How does an antibody grip a surface where greasy side chains sit right beside charged ones? That was the problem posed by this MerR-like DNA binding protein from Pedobacter. Its largely helical site mixed leucines, methionines and aromatic rings with acids and bases, and covering the former risked cutting the latter off from water. All structures here were modeled, so every effect on binding should be read as a prediction, not a measurement.

The target sequence was: MENELITIRDYCVNYAIDPSFIQALEESGLIVLTIIDGNKFLHFEQLMEMDRYVHFHYDLEINIEGIDAIMNLLQKVKHMQHEIEHLKTHIHIHEGH

The starting antibody Fv was: VH: EVQLVESGAEVKKPGSSVKVSCKASGYIFFLYDIHWVRQAPGQGLEWMGGIMTLLGKAYYAQKFQGRVTITADESTSTAYMELSSLRSEDTAVYYCARLDFLENDYLDVWGQGTTVTVSS VL: QSALTQPASVSGSLGQSVTISCTGTSSGGRLEYYFSWYQQHPGKAPNLMIYETTRASGVSNRFSGSKSGNTASLTISGLQAEDEADYYCSSPLFRGRLVFGGGTKLTVL

Residues were numbered sequentially along each chain, not by an antibody scheme. In the starting model, the heavy chain covered a hydrophobic patch around target Phe56, Leu60 and Leu74, while the light chain reached target Tyr15, Met48 and Asp59. A script made each variant from the best design so far, which I'll call the parent.

We began in CDR-L3, with light-chain leucine 93 to glycine and glycine 96 to histidine. The leucine had no lasting contact with the target, and the glycine only grazed target His55. Together, the substitutions were expected to help binding, and this variant became the parent. Light-chain His96 lay against target His55 and made a backbone hydrogen bond to target Asp51, which the new Gly93 brushed. The ring may have added useful surface, or the relocated glycine may have let the loop settle differently; this variant could not separate the two.

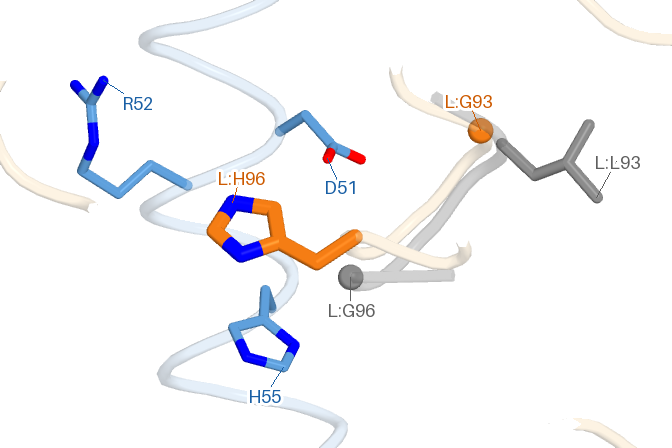
Light-chain glycine 96 to histidine and leucine 93 to glycine near target Asp51, Arg52 and His55, with old side chains gray, new ones orange and target residues blue. These views use one predicted model apiece and draw its polar contacts as dashes; some don't hold up in repeat predictions, and the text doesn't count them.

Next came light-chain leucine 31 to isoleucine and arginine 95 to leucine. The leucine, in CDR-L1, had rested on target Tyr15. The arginine, in CDR-L3, had lain along target Val54 and His55, with backbone hydrogen bonds to Asp51 and His55 and a salt bridge to Asp59. This pair was expected to hurt badly, and the parent stayed. The antibody could no longer be placed reliably on the target, leaving no new contacts to inspect. Losing the charge beside target Asp59 was a plausible cause, though the isoleucine may have contributed.

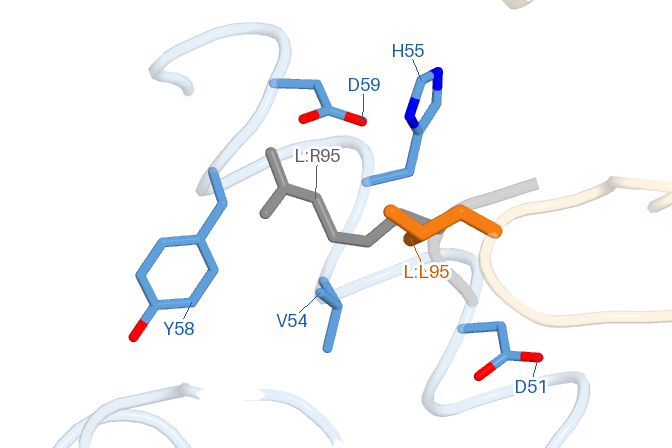
Light-chain arginine 95 to leucine, with target Asp51, Val54, His55, Tyr58 and Asp59.

Light-chain leucine 98 to phenylalanine altered a CDR-L3 residue with no regular partner on the target. It was expected to hurt and was dropped. The phenylalanine found no partner either, but light-chain Pro92 lost target Met48, and heavy-chain Glu103 replaced Leu102 against target Lys78 while giving up its backbone hydrogen bond to target Arg52. Perhaps the larger ring disturbed the loops from within the antibody.

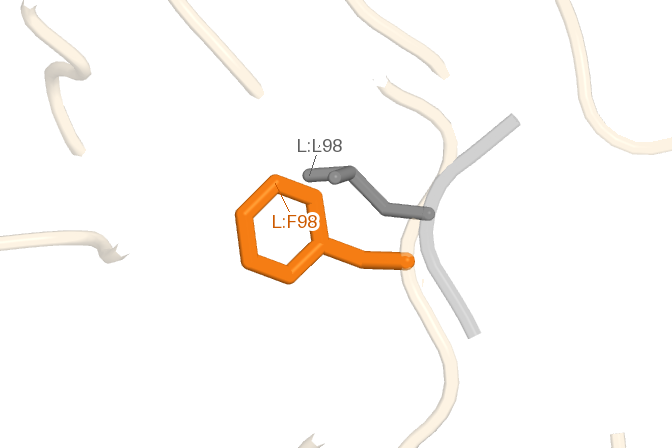
Light-chain leucine 98 to phenylalanine, with no target residue near enough to draw.

In CDR-H3, heavy-chain leucine 102 to glutamate replaced a side chain nestled against target Met71, Leu74 and Lys78. The prediction was that it would hurt severely, so it was discarded. No dependable model of the complex emerged. A carboxylate is costly to strip of water, and the nearby lysine probably could not repay that cost on so hydrophobic a patch.

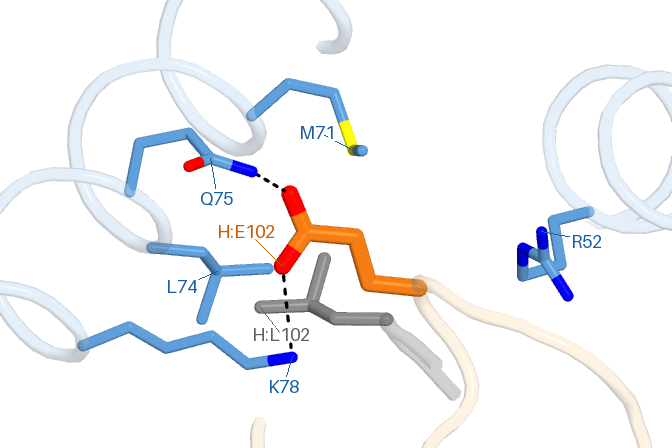
Heavy-chain leucine 102 to glutamate, with target Arg52, Met71, Leu74, Gln75 and Lys78.

Heavy-chain lysine 57 to serine shortened a CDR-H2 residue that leaned on target Leu60. Predicted binding hardly moved, and the parent was retained. The serine still touched target Leu60 and added a hydrogen bond to His55, while heavy-chain Met52 and Leu55 swapped some partners. The gains and losses may have canceled, especially since a new hydrogen bond often just replaces one to water.

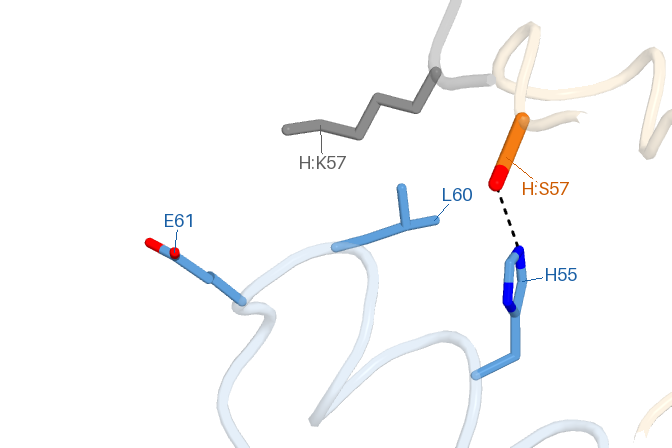
Heavy-chain lysine 57 to serine, with target His55, Leu60 and Glu61.

Another variant combined heavy-chain tyrosine 59 to phenylalanine with light-chain leucine 31 to valine and arginine 95 to asparagine. The tyrosine, in CDR-H2, had touched target His55 and Leu60, the leucine had touched target Tyr15, and the arginine had held its salt bridge to target Asp59. The combination was expected to hurt and was set aside. The antibody shifted on the target, and heavy-chain Phe59 lost steady contact. Light-chain Val31 only skimmed the target near Ile6, while light-chain Asn95 met target Tyr15 and kept the backbone bond to Asp51, but not the salt bridge. The missing charge or hydroxyl could have mattered, but no single substitution could be blamed.

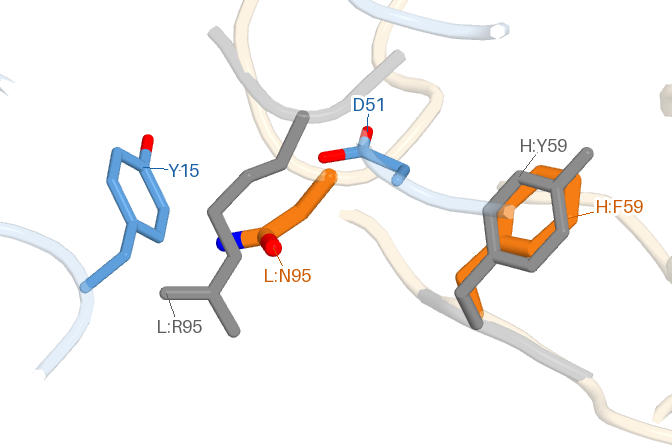
Light-chain arginine 95 to asparagine and heavy-chain tyrosine 59 to phenylalanine, with the old binder laid onto the new pose and target Tyr15 and Asp51 drawn.

Then came heavy-chain isoleucine 28 to phenylalanine in CDR-H1 and phenylalanine 101 to valine in CDR-H3. The isoleucine had met target Gln81; the original phenylalanine had covered target Phe56 and Leu74, with a backbone hydrogen bond to Arg52. Expected to hurt, the pair was not kept. Heavy-chain Phe28 made no persistent contact, and Val101 retained only target Leu74. Valine was probably too short to span the patch, although the loss at target Gln81 could also have counted.

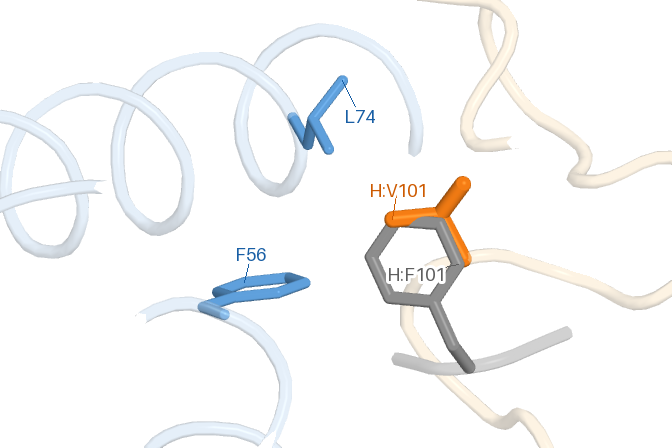
Heavy-chain phenylalanine 101 to valine, with target Phe56 and Leu74.

Light-chain glycine 29 to isoleucine added a side chain where CDR-L1 had no stable hold on the target. It was expected to make little difference, and the parent stood. The isoleucine did reach target Ile6 and Tyr15, with a backbone hydrogen bond to the latter, while heavy-chain Met52 lost target Ile70. That loss, or the cost of constraining a glycine position, may have offset the gain.

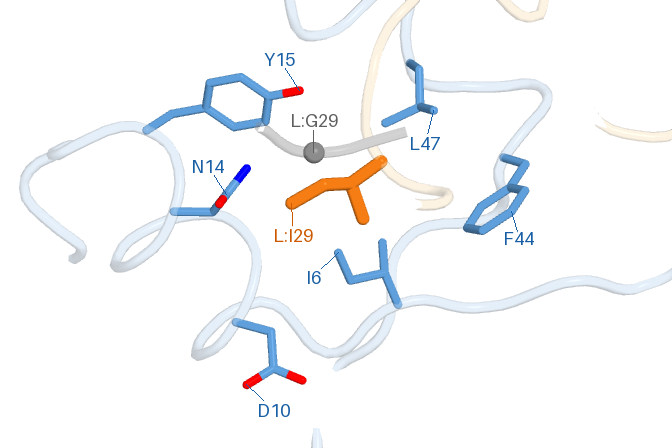
Light-chain glycine 29 to isoleucine, with target residues including Ile6, Tyr15, Phe44 and Leu47.

The next variant carried heavy-chain methionine 52 to alanine, leucine 102 to isoleucine and leucine 107 to phenylalanine. The methionine, in CDR-H2, had contacted target Phe56, Leu60 and Ile70. In CDR-H3, Leu102 had contacted target Met71, Leu74 and Lys78, and Leu107 had no steady partner. This set was expected to help, and all three substitutions passed into the new parent.

Heavy-chain Ala52 kept only target Leu60, but heavy-chain Phe101 spread onto target Leu60 and Ile70. Heavy-chain Ile102 held target Met71 and Leu74 and gained a backbone hydrogen bond to Arg52 as its loop neighbors lost theirs. Heavy-chain Phe107 remained unengaged. One reading was that trimming the methionine made room for the Phe101 ring, though no substitution was tested alone.

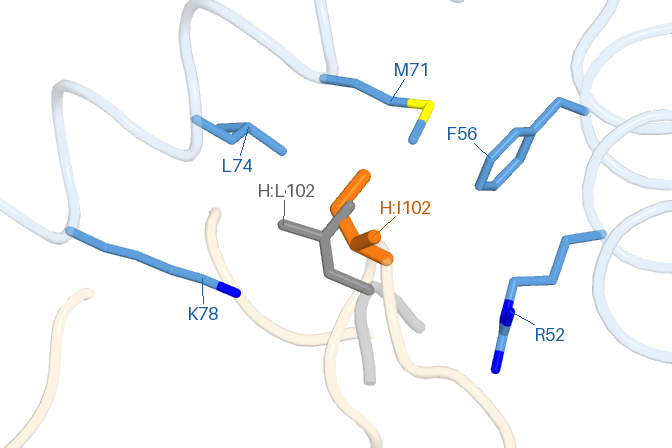
Heavy-chain leucine 102 to isoleucine, with target Arg52, Phe56, Met71, Leu74 and Lys78.

Heavy-chain tyrosine 59 to glutamate replaced a ring that now lay across target His55, Asp59 and Leu60. It was expected to hurt greatly and went no further. The modeling gave no trustworthy placement of the antibody. Most likely, the substitution both removed a broad packing surface and brought a negative charge up against target Asp59.

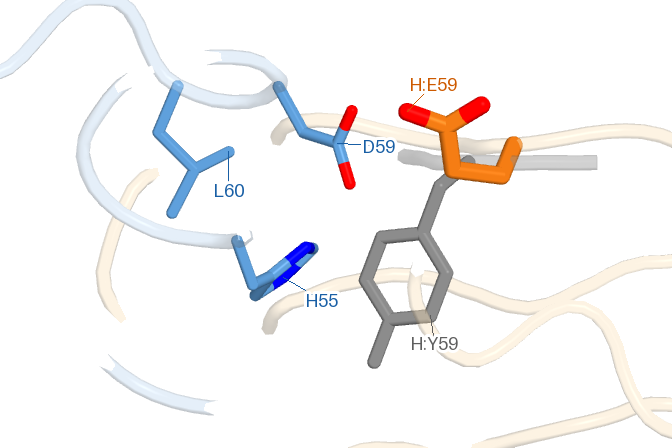
Heavy-chain tyrosine 59 to glutamate, with target His55, Asp59 and Leu60.

Light-chain histidine 96 to glycine restored the starting residue. By then the histidine touched target Asp51, Arg52 and His55 and was hydrogen bonded to Asp51. Removing it was expected neither to help nor to hurt, so the parent kept it. The glycine made no lasting contact, while light-chain Phe94 regained target Val54. Apparently the histidine was dispensable in this parent, which hinted that light-chain Gly93 had mattered in the earlier gain.

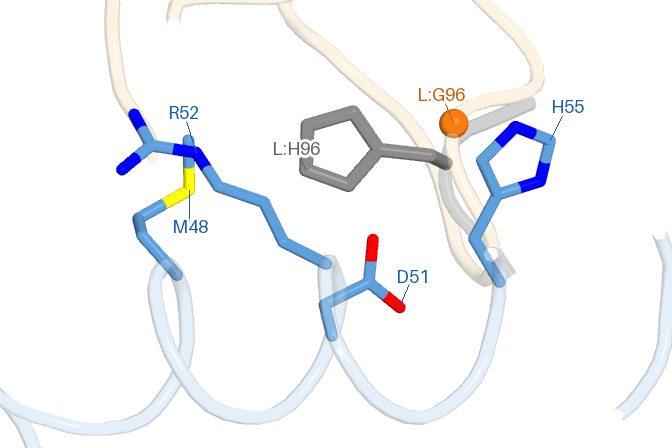
Light-chain histidine 96 to glycine, with target Met48, Asp51, Arg52 and His55.

Light-chain histidine 96 to tyrosine put a larger ring among those same target neighbors. The expected effect was roughly neutral, and the histidine stayed. The tyrosine covered target Met48, Asp51, Arg52 and His55 but lacked the hydrogen bonds, and heavy-chain Asp105 lost a salt bridge to target Arg52. With glycine, histidine and tyrosine faring alike, this position seemed permissive.

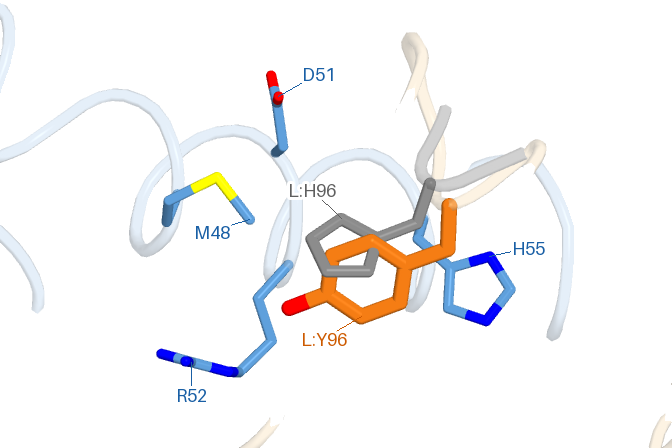
Light-chain histidine 96 to tyrosine, with target Met48, Asp51, Arg52 and His55.

Heavy-chain phenylalanine 30 to tryptophan arrived with heavy-chain isoleucine 102 to tryptophan. The phenylalanine, in CDR-H1, had sat on target Leu74 and Val77, and the isoleucine on target Met71 and Leu74. Binding was expected to stay about the same, and neither substitution was adopted. Heavy-chain Trp30 kept only target Val77, whereas Trp102 extended its reach over target Arg52, Phe56 and Ile67. Meanwhile, CDR-L3 lost backbone hydrogen bonds to target Asp51 and His55. The patch seemed to accept a large hydrophobic residue, with gains there perhaps balanced by losses elsewhere.

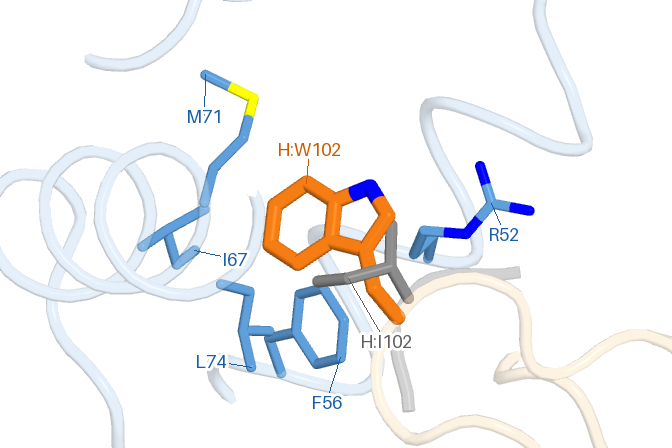
Heavy-chain isoleucine 102 to tryptophan, with target Arg52, Phe56, Ile67, Met71 and Leu74.

The first CDR of each chain then changed, through heavy-chain leucine 31 to tyrosine and light-chain tyrosine 33 to lysine and tyrosine 34 to tryptophan. The leucine had touched target Val77; light-chain Tyr33 had no regular contact, and Tyr34 had touched target Met48. These were expected to hurt a great deal, and the parent remained. Heavy-chain Tyr31 lost its hold, light-chain Lys33 grazed target Phe44, and light-chain Trp34 stayed on target Met48. Elsewhere, the heavy chain lost the salt bridge from its Asp100 to target Lys78, along with some packing against target Ile70 and Leu74. Added bulk may have unseated it, but the responsible substitution was unclear.

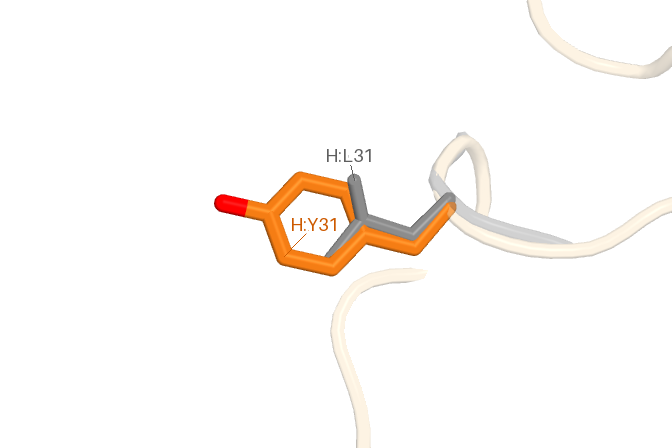
Heavy-chain leucine 31 to tyrosine, with the old binder laid onto the new pose and no target residue near enough to draw.

Heavy-chain leucine 99 to threonine placed a smaller, polar residue at the start of CDR-H3, where the leucine had no consistent target contact. This substitution was expected to help, and the variant became the parent. The threonine did not engage the target either, and light-chain Arg95 and His96 lost their backbone hydrogen bonds to target Asp51. The contacts did not explain the gain; an effect on loop shape was only a guess.

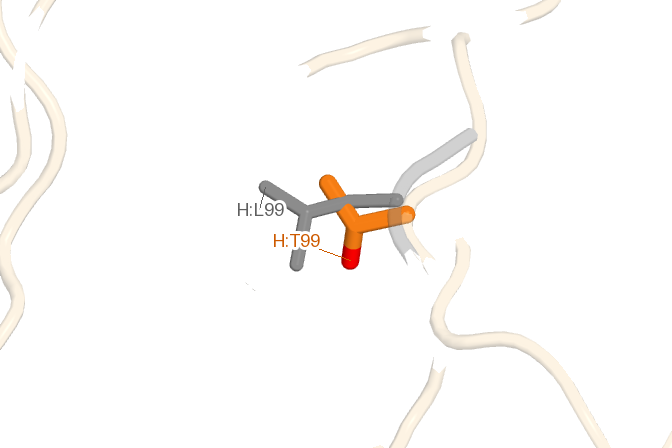
Heavy-chain leucine 99 to threonine, with no target residue near enough to draw.

Light-chain arginine 95 to glutamate reversed the charge of a residue that, in this parent, merely brushed target Asp51, Val54, His55, Tyr58 and Asp59. It was expected to hurt sharply and was rejected. The glutamate only skimmed target Tyr15, light-chain Pro92 lost target Met48, and light-chain His96 lost target His55. Repulsion from the target's aspartates was a likely reason, since charges can act without close contact. That fitted the earlier variants lacking this arginine, which also fared worse.

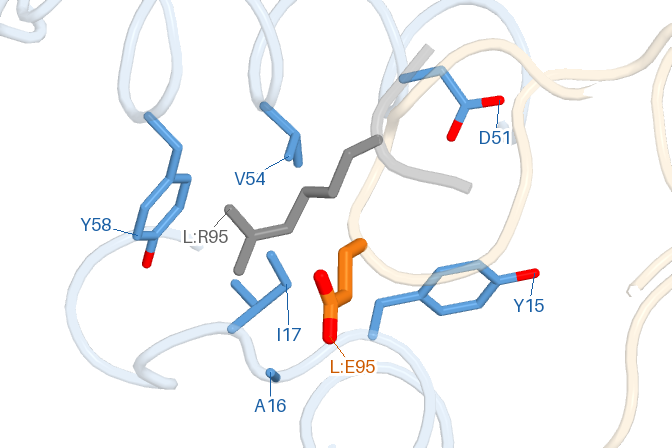
Light-chain arginine 95 to glutamate, with target residues including Tyr15, Asp51, Val54 and Tyr58.

The best design overall was therefore the variant that introduced heavy-chain Thr99: VH: EVQLVESGAEVKKPGSSVKVSCKASGYIFFLYDIHWVRQAPGQGLEWMGGIATLLGKAYYAQKFQGRVTITADESTSTAYMELSSLRSEDTAVYYCARTDFIENDYFDVWGQGTTVTVSS VL: QSALTQPASVSGSLGQSVTISCTGTSSGGRLEYYFSWYQQHPGKAPNLMIYETTRASGVSNRFSGSKSGNTASLTISGLQAEDEADYYCSSPGFRHRLVFGGGTKLTVL

It carried heavy-chain Ala52, Thr99, Ile102 and Phe107, with light-chain Gly93 and His96. Together these were expected to help binding greatly relative to the start, although the modeled interface was only moderately confident.

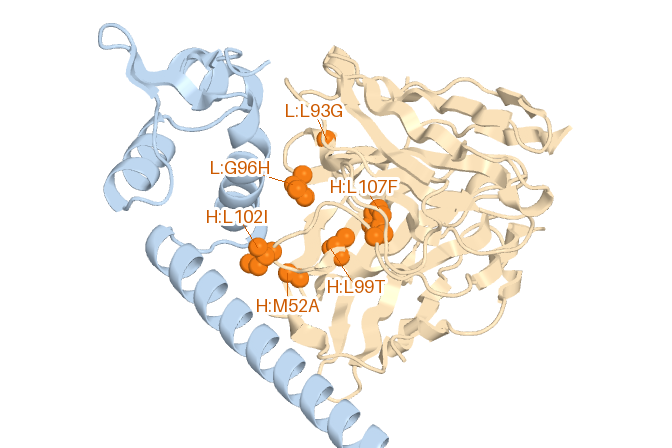
The whole final complex, with the target pale blue, the binder pale orange and side chains that differ from the start as orange spheres.

So what did this target want from a binder? The predictions favored hydrophobic cover for target Phe56, Leu60, Ile70, Met71 and Leu74, centered on an aromatic ring at heavy-chain 101 and a nonpolar side chain at heavy-chain 102, where size was negotiable. A small residue sufficed at heavy-chain 52, and heavy-chain Ile28, Phe30 and Leu31 continued the cover along the helix toward target Gln81. Heavy-chain 59 did best as tyrosine, and heavy-chain 99, without touching the target, did better as threonine than as leucine.

Around that core, the predictions favored complementary charge, most clearly arginine at light-chain 95 near the target's aspartates. The final model also paired light-chain Arg30 and Arg97 with target Asp51 and Asp59, and heavy-chain Asp100 and Asp105 with target Lys78 and Arg52, though those positions were never varied. The things to avoid were glutamate at heavy-chain 59 or 102 or at light-chain 95, and a bulky ring at light-chain 98. Extra contacts at light-chain 29 or 96 brought no predicted benefit on their own.